# Shaping a minibinder against a tRNA-modifying enzyme

The starting design is a 67-residue minibinder with two helices and a C-terminal strand, modelled against bacterial tRNA N6-adenosine threonylcarbamoyltransferase.

Target sequence: MPMSHVLLGLESSCDDTAAAVLVEGELRASVVSSQADHEKYGGVVPEVASRAHQRLVVPVARRALREAGVAKALALGLDVPFTGVNYLEGHLFSVMIEEPRPPFPHLNLIASGGHTQLVLVREPFRYEVLGRTRDDAAGEAFDKVAQLVGLSYPGGPEIDRLAERGDAGFHDFPRSRPGDYDFSFSGLKTSVRYYLDDFADDERAVLLDEHRADLCASFQQAVVDVLVGALRRGMEETGVEHVAVTGGVSANTALRRQAEALCDEAGACLHVPPMKFCMDNAAMIAVAGYHRLQHEAASPLSLSVQPRLALPGG

Starting binder: MINIEDLEKIAKLGLKLLKKILKIIKNKKSFDKDDFEIIKSELAKIKKPVDKMTDDNGNPYDLYIVI

The two are predicted to dock like this:
Amino acid sequence: MPMSHVLLGLESSCDDTAAAVLVEGELRASVVSSQADHEKYGGVVPEVASRAHQRLVVPVARRALREAGVAKALALGLDVPFTGVNYLEGHLFSVMIEEPRPPFPHLNLIASGGHTQLVLVREPFRYEVLGRTRDDAAGEAFDKVAQLVGLSYPGGPEIDRLAERGDAGFHDFPRSRPGDYDFSFSGLKTSVRYYLDDFADDERAVLLDEHRADLCASFQQAVVDVLVGALRRGMEETGVEHVAVTGGVSANTALRRQAEALCDEAGACLHVPPMKFCMDNAAMIAVAGYHRLQHEAASPLSLSVQPRLALPGG
Amino acid sequence: MINIEDLEKIAKLGLKLLKKILKIIKNKKSFDKDDFEIIKSELAKIKKPVDKMTDDNGNPYDLYIVI
Repeated sequence: MPMSHVLLGLESSCDDTAAAVLVEGELRASVVSSQADHEKYGGVVPEVASRAHQRLVVPVARRALREAGVAKALALGLDVPFTGVNYLEGHLFSVMIEEPRPPFPHLNLIASGGHTQLVLVREPFRYEVLGRTRDDAAGEAFDKVAQLVGLSYPGGPEIDRLAERGDAGFHDFPRSRPGDYDFSFSGLKTSVRYYLDDFADDERAVLLDEHRADLCASFQQAVVDVLVGALRRGMEETGVEHVAVTGGVSANTALRRQAEALCDEAGACLHVPPMKFCMDNAAMIAVAGYHRLQHEAASPLSLSVQPRLALPGG
Repeated sequence: MINIEDLEKIAKLGLKLLKKILKIIKNKKSFDKDDFEIIKSELAKIKKPVDKMTDDNGNPYDLYIVI
């Protein structure tokens, strides 16, 4: 059962490459390097920001699938111990990188640029997806609304920063609730667009100069209400005492506060990854790989039949 | 026996390995013989510090790579 192992997790996102080293399941080293040139444009030209924004958002899921296929090709071609981990699985394990780690079962609300899902995690690799977005992910909605109110990419952090100074009650944006646990954010983005379009160009410029923070706070509160509402319903239905909020949107200040308040009210324990592990990172990939090895090693068929992909080097 | 400097070196070498893999797959649909030799060379650099490591019982570590 126990193996003396070093896991080297390798992760590539749109902006960064990263590596992390686990020794016996504990994170011991982590490095990050940017592969993309920094954008040189400080003041954002709307057309340029729109094109750059679209390119940065699209490739994440495709890259994760490509990296999984690469691990298989390398394992077969080189007879070396490569394995692939699903990017979504990585985020589920981001709260397992460091103590305190949630016991099982727990709910995991994943909110990122590419995914928004509420997942009941019964055991490692035994999940039940309770709900998912039917259209935009939460992080995608943040990026789109940031563009509408004249903020640069990445939109989530910029909206979070401004919302701290804004009035969350400034405008009553819609809180869509399709089904019991599903999400929908495209109508929220459209609502912000229509609100701005009702002003003449000069009036809209004044509105944004005076109330950009209030618009950010009002939009953000609509997103947070939807996410926390789904989490509340999931906690009530499942009875779990441990809850995780993961993905890049888990870095959002309002979401963290209001999820904490929800868990305090319910007597539950909230788990959120450290800020450095909320976005795509190599540590979560390595931890997911570690748990996969433990899960596969516990299967008698896997141990007795399958040739080992990871041959010992000595 | 675990050397902290070797752990940081392994991580940095892993980053170099990843960058070379990404460069190869950016321009090609498959790995050729020269590509596998490049990757083997980078793996050997990573394996060298791992081979120096032993656990508390004196046993060696197995290296696993997760992408």

The binder's strand hydrogen-bonds to the target's backbone along S4–L10 and P81–V85. Its first helix lies across target T17, V21 and V31, and its second meets target L74 and L78. All structures and binding outcomes here come from computation, with nothing measured. Substitution positions always refer to the binder.

## Mutant 1

What follows from I to E at position 4, L to V at 15 and D to K at 62? Binder I4 has no steady contact, L15 touches target T17, A18, V31 and S33, and D62 pairs with the target's backbone.

Predicted binding is stronger, making this the best design so far. Binder E4 and K62 form salt bridges with target R28 and D79, while V15 trades target S33 for A19. Complementary charges may help, though no substitution is tested alone.

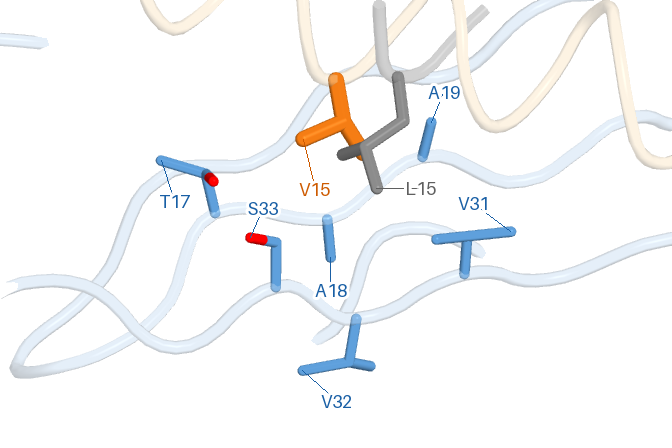
L to V at position 15, old side chain gray and new orange, with target T17, A19 and V31 in blue. Here and below, any dashes link polar atoms that lie close in one sampled model; some don't hold up in repeat predictions, and the text doesn't count them.

## Mutant 2

Binder L22 rests on target A61, L43 on target L78, and A44 grazes that same leucine. How does the design take L to F at position 22, L to P at 43 and A to G at 44?

Predicted affinity decreases sharply. The new residues scarcely reach the target, and proline and glycine together may destabilize the second helix.

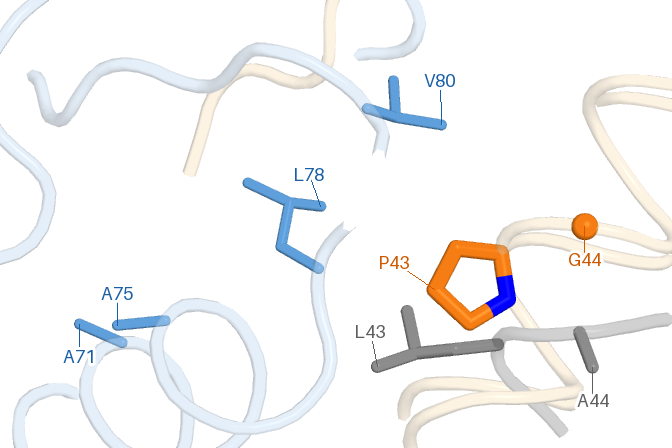
L to P at position 43 and A to G at 44, with target L78 and V80.

## Mutant 3

What about A to L at position 11, K to H at 62 and I to L at 67? The old residues touch, respectively, target V31; M3, D79 and P81; and L10, L65 and F82.

Predicted binding is much weaker. Binder L67 keeps its partners and L11 gains neighbors, but the salt bridges to target R28 and D79 vanish. The larger L11 may displace the first helix.

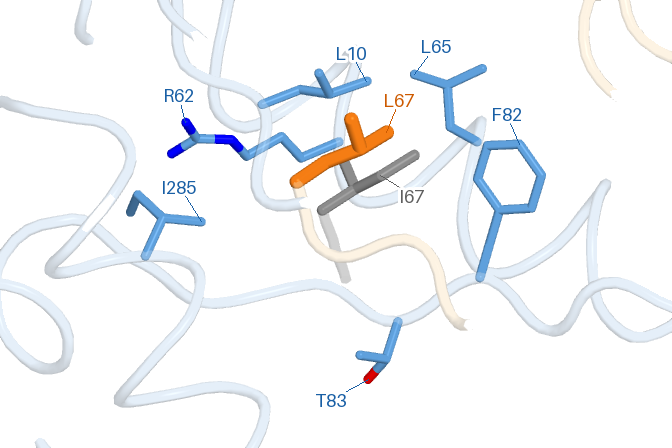
I to L at position 67, with target L10, L65 and F82.

## Mutant 4

Binder S30 has no steady partner, I65 touches target L10, V80 and F82, and V66 sits among target L7, V85 and I285. What comes of S to N at position 30, I to E at 65 and V to A at 66?

A large decrease in predicted affinity follows. Backbone pairing survives, but binder A66 packs only against target I285, and E65 puts a charge beside target L8 and F82. Both probably spoil hydrophobic packing.

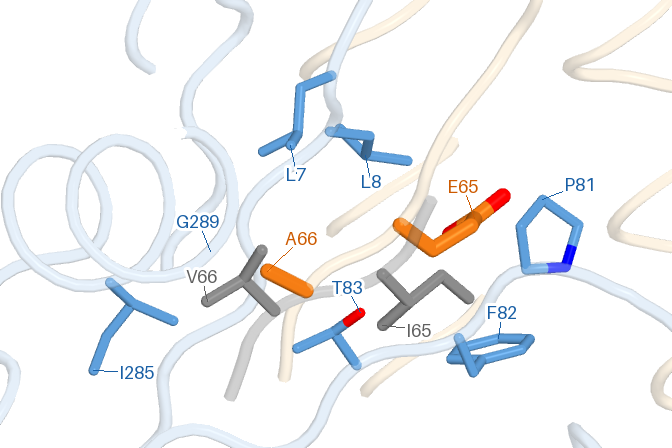
I to E at position 65 and V to A at 66, with target L8, F82 and I285.

## Mutant 5

Binder Y61 spans target S4, H5, V6, V23 and E24. What does Y to I at position 61 do?

Predicted binding is weaker. Isoleucine reaches only target V6, apparently too small to cover the patch.

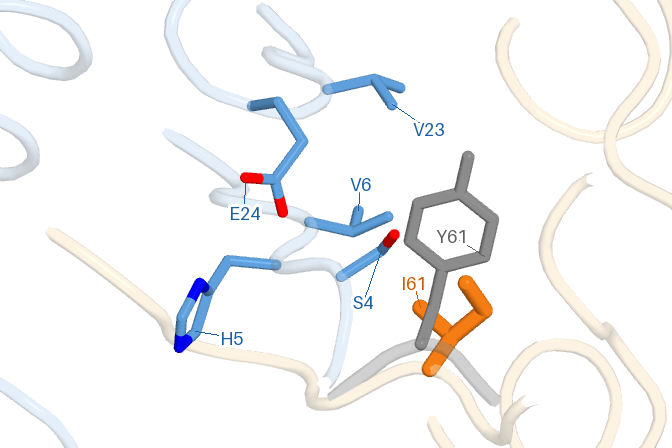
Y to I at position 61, with target H5, V6, V23 and E24.

## Mutant 6

How do L to Y at position 7, G to V at 14 and I to L at 67 fare? Binder L7 touches target V23 and R28, G14 skims target L8, L10 and A19, and I67 meets target L10, L65 and F82.

Predicted affinity decreases steeply. Binder Y7 keeps its partners, V14 presses into the surface glycine skimmed, and L67 loses target L10 and L65. Crowding beneath the helix is one possible cause.

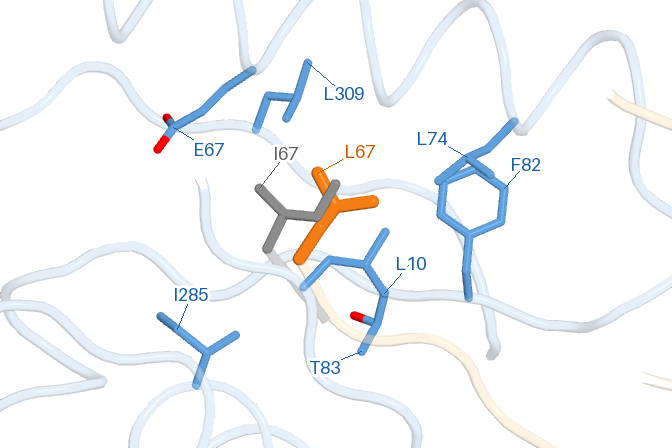
I to L at position 67, with target L10 and F82.

## Mutant 7

What happens with Y to H at position 61, where tyrosine stretches from target S4 to E24?

Here predicted binding is weaker. Histidine holds target S4 and V6 but misses H5, V23 and E24, suggesting that the ring's size matters.

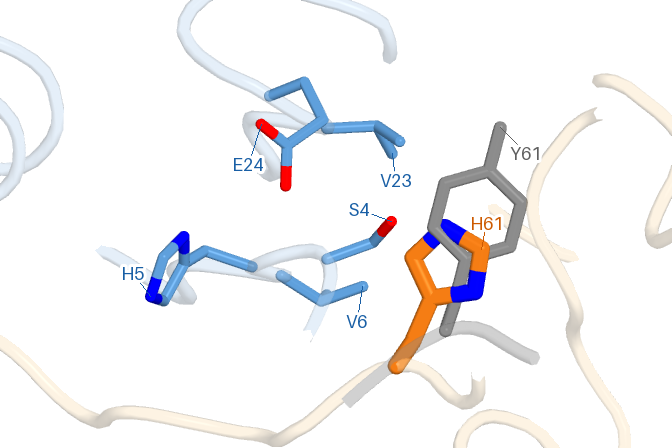
Y to H at position 61, with target S4, V6, V23 and E24.

## Mutant 8

Binder L7 lies against target V23 and R28, S30 has no regular contact, and Y61 covers the patch around target V6. Where do L to D at position 7, S to L at 30 and Y to F at 61 lead?

The mutant's predicted binding is far weaker. Binder F61 keeps tyrosine's partners except target E24. Binder D7 loses target V23 and takes over E4's salt bridge to target R28, possibly a poor trade, though its share of the loss is unknown.

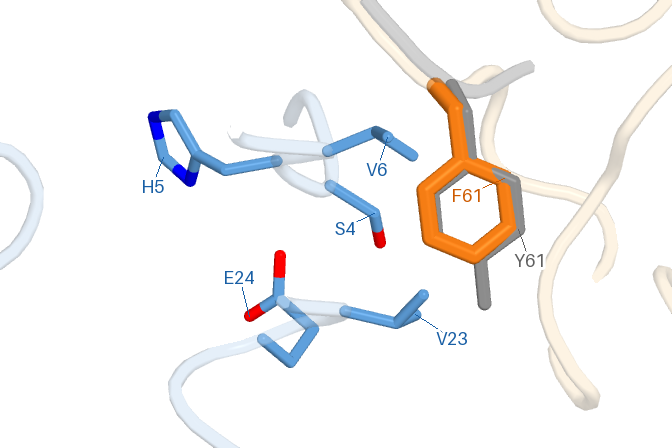
Y to F at position 61, with target H5, V6, V23 and E24.

## Mutant 9

Binder Y64 lies against target H5, L7, P81 and L293. What is the effect of Y to E at position 64?

Predicted affinity is essentially unchanged, and the substitution is not kept. Glutamate retains those neighbors and the backbone hydrogen bonds, so the ring seems dispensable.

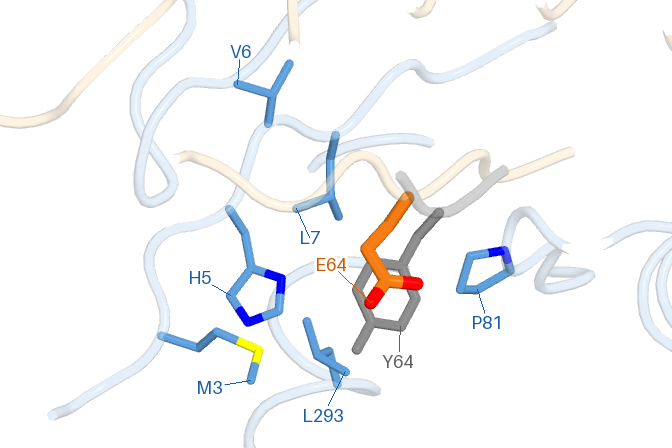
Y to E at position 64, with target H5, L7, P81 and L293.

## Mutant 10

In the best design so far, binder F36 touches target V70. What does F to K at position 36 bring?

Predicted affinity increases, and this becomes the best design so far. The lysine packs against target L76, while binder L18 and I21 now reach target V70. No new salt bridge appears; removing the bulky ring may let the helices settle together.

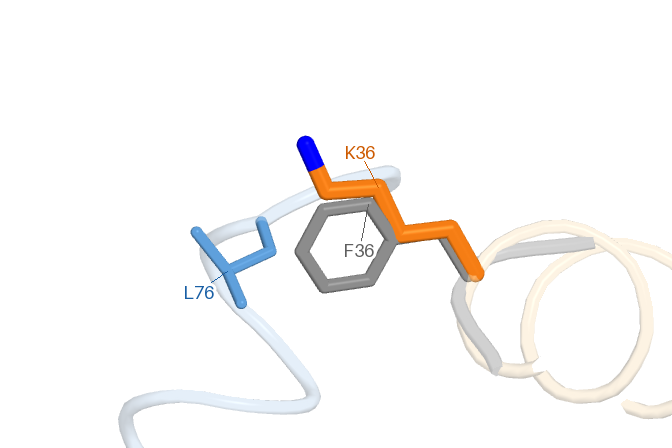
F to K at position 36, the old binder laid onto the new pose, with target L76.

## Mutant 11

What of L to R at position 7, E to V at 8 and I to A at 25? The old residues touch, in order, target V23 and R28, A29 lightly, and G69 and V70.

Much weaker binding is predicted. Binder R7 hydrogen-bonds to the backbone of target R28, but E4's salt bridge disappears. Binder V8 still just brushes target A29, and A25 loses target V70. Like charges and lost packing could both contribute.

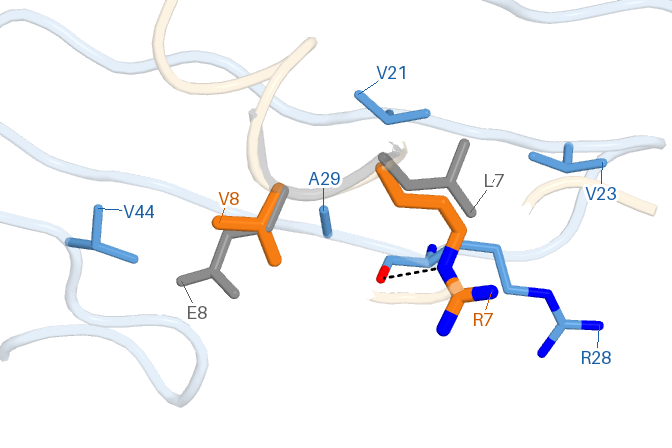
L to R at position 7 and E to V at 8, with target V23, R28 and A29.

## Mutant 12

Binder Y64 now touches target L7, P81, F82, T83 and L293. How does Y to F at position 64 compare?

Predicted binding stays about level, so tyrosine remains. Phenylalanine keeps those contacts and adds target H5. As with glutamate, backbone pairing seems to matter more than the side chain.

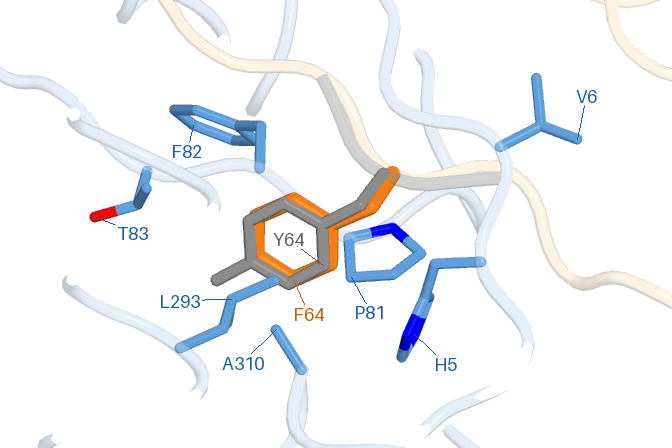
Y to F at position 64, with target H5, P81, F82 and L293.

## Mutant 13

Binder L17 just grazes target L74. What results from L to F at position 17?

Predicted affinity decreases. The ring reaches target L10 and F82, but binder I2, I25 and K40 lose contacts with target V23, V70 and G77, respectively. The extra bulk may push the helices out of place.

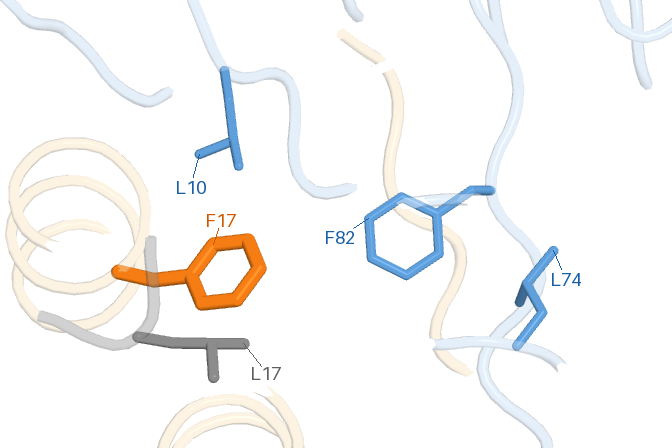
L to F at position 17, with target L10, L74 and F82.

## Mutant 14

Binder E4 pairs with target R28, L43 brushes target L78 and V80, and P60 skims target S4. What about E to F at position 4, L to A at 43 and P to E at 60?

Predicted binding is weaker. Binder F4 cannot form the salt bridge, A43 has no steady contact, and E60 stays peripheral. The lost charge pair is a plausible contributor.

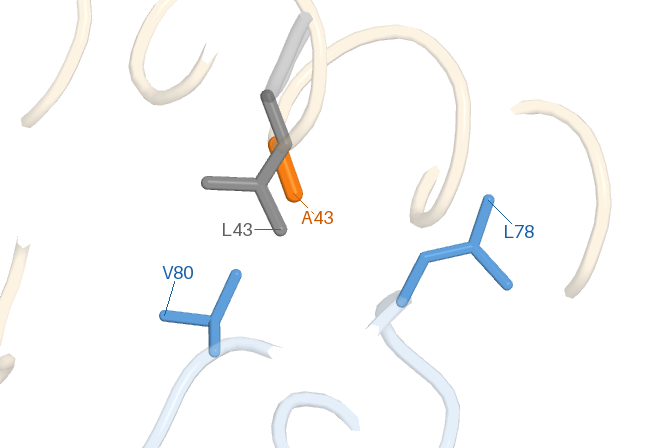
L to A at position 43, with target L78 and V80.

## Mutant 15

Binder I2 rests on target V23. What does I to V at position 2 change?

Predicted affinity barely moves, and isoleucine stays. Valine only brushes target V23 and R28, so this contact probably contributes little.

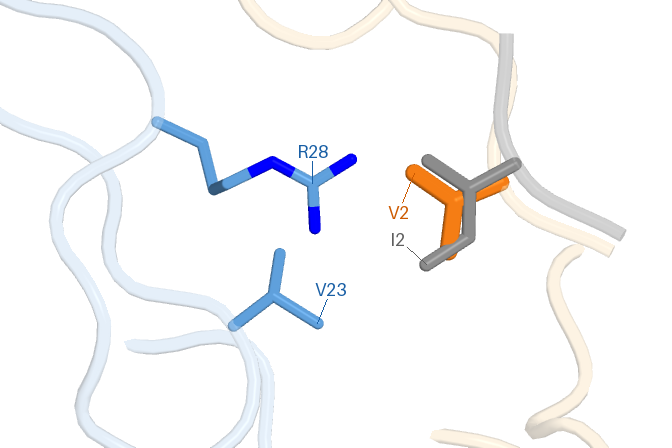
I to V at position 2, with target V23 and R28.

## What this target wants

The best design overall is mutant 10, with far stronger predicted binding than the start. It carries I to E at position 4, L to V at 15, F to K at 36 and D to K at 62.

Final binder: MINEEDLEKIAKLGVKLLKKILKIIKNKKSFDKDDKEIIKSELAKIKKPVDKMTDDNGNPYKLYIVI

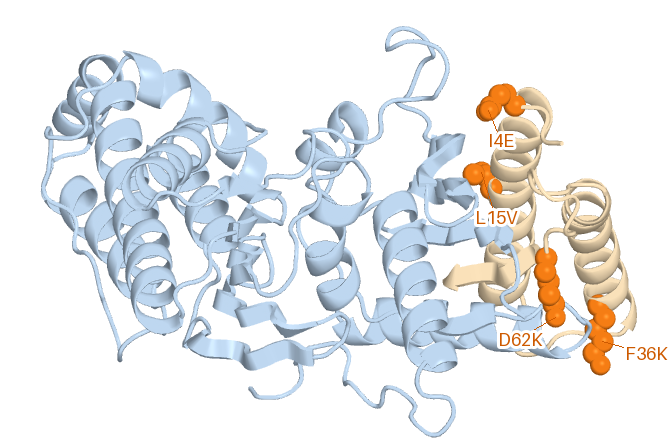
The final complex, target pale blue and binder pale orange, with side chains that differ from the start as orange spheres.

The predictions favor a binder strand paired with the target's backbone, with hydrophobic I65, V66 and I67 against target L7, L10, F82 and I285. Position 61 prefers tyrosine to smaller residues, while 64 tolerates glutamate or phenylalanine.

On the helices, they favor lysine over phenylalanine at position 36 and leucine over phenylalanine at 17. The best design also places E4 by target R28, L7 on target V23 and V15 by target A19, though these were never tested singly. Its K62 no longer shows the salt bridge to target D79.

Combined substitutions suggest, less firmly, avoiding bulk at positions 11 and 14, charge at 7 and 65, alanine at 66, leucine at 67, and proline or glycine at 43 and 44. Added contacts alone do not assure stronger predicted binding.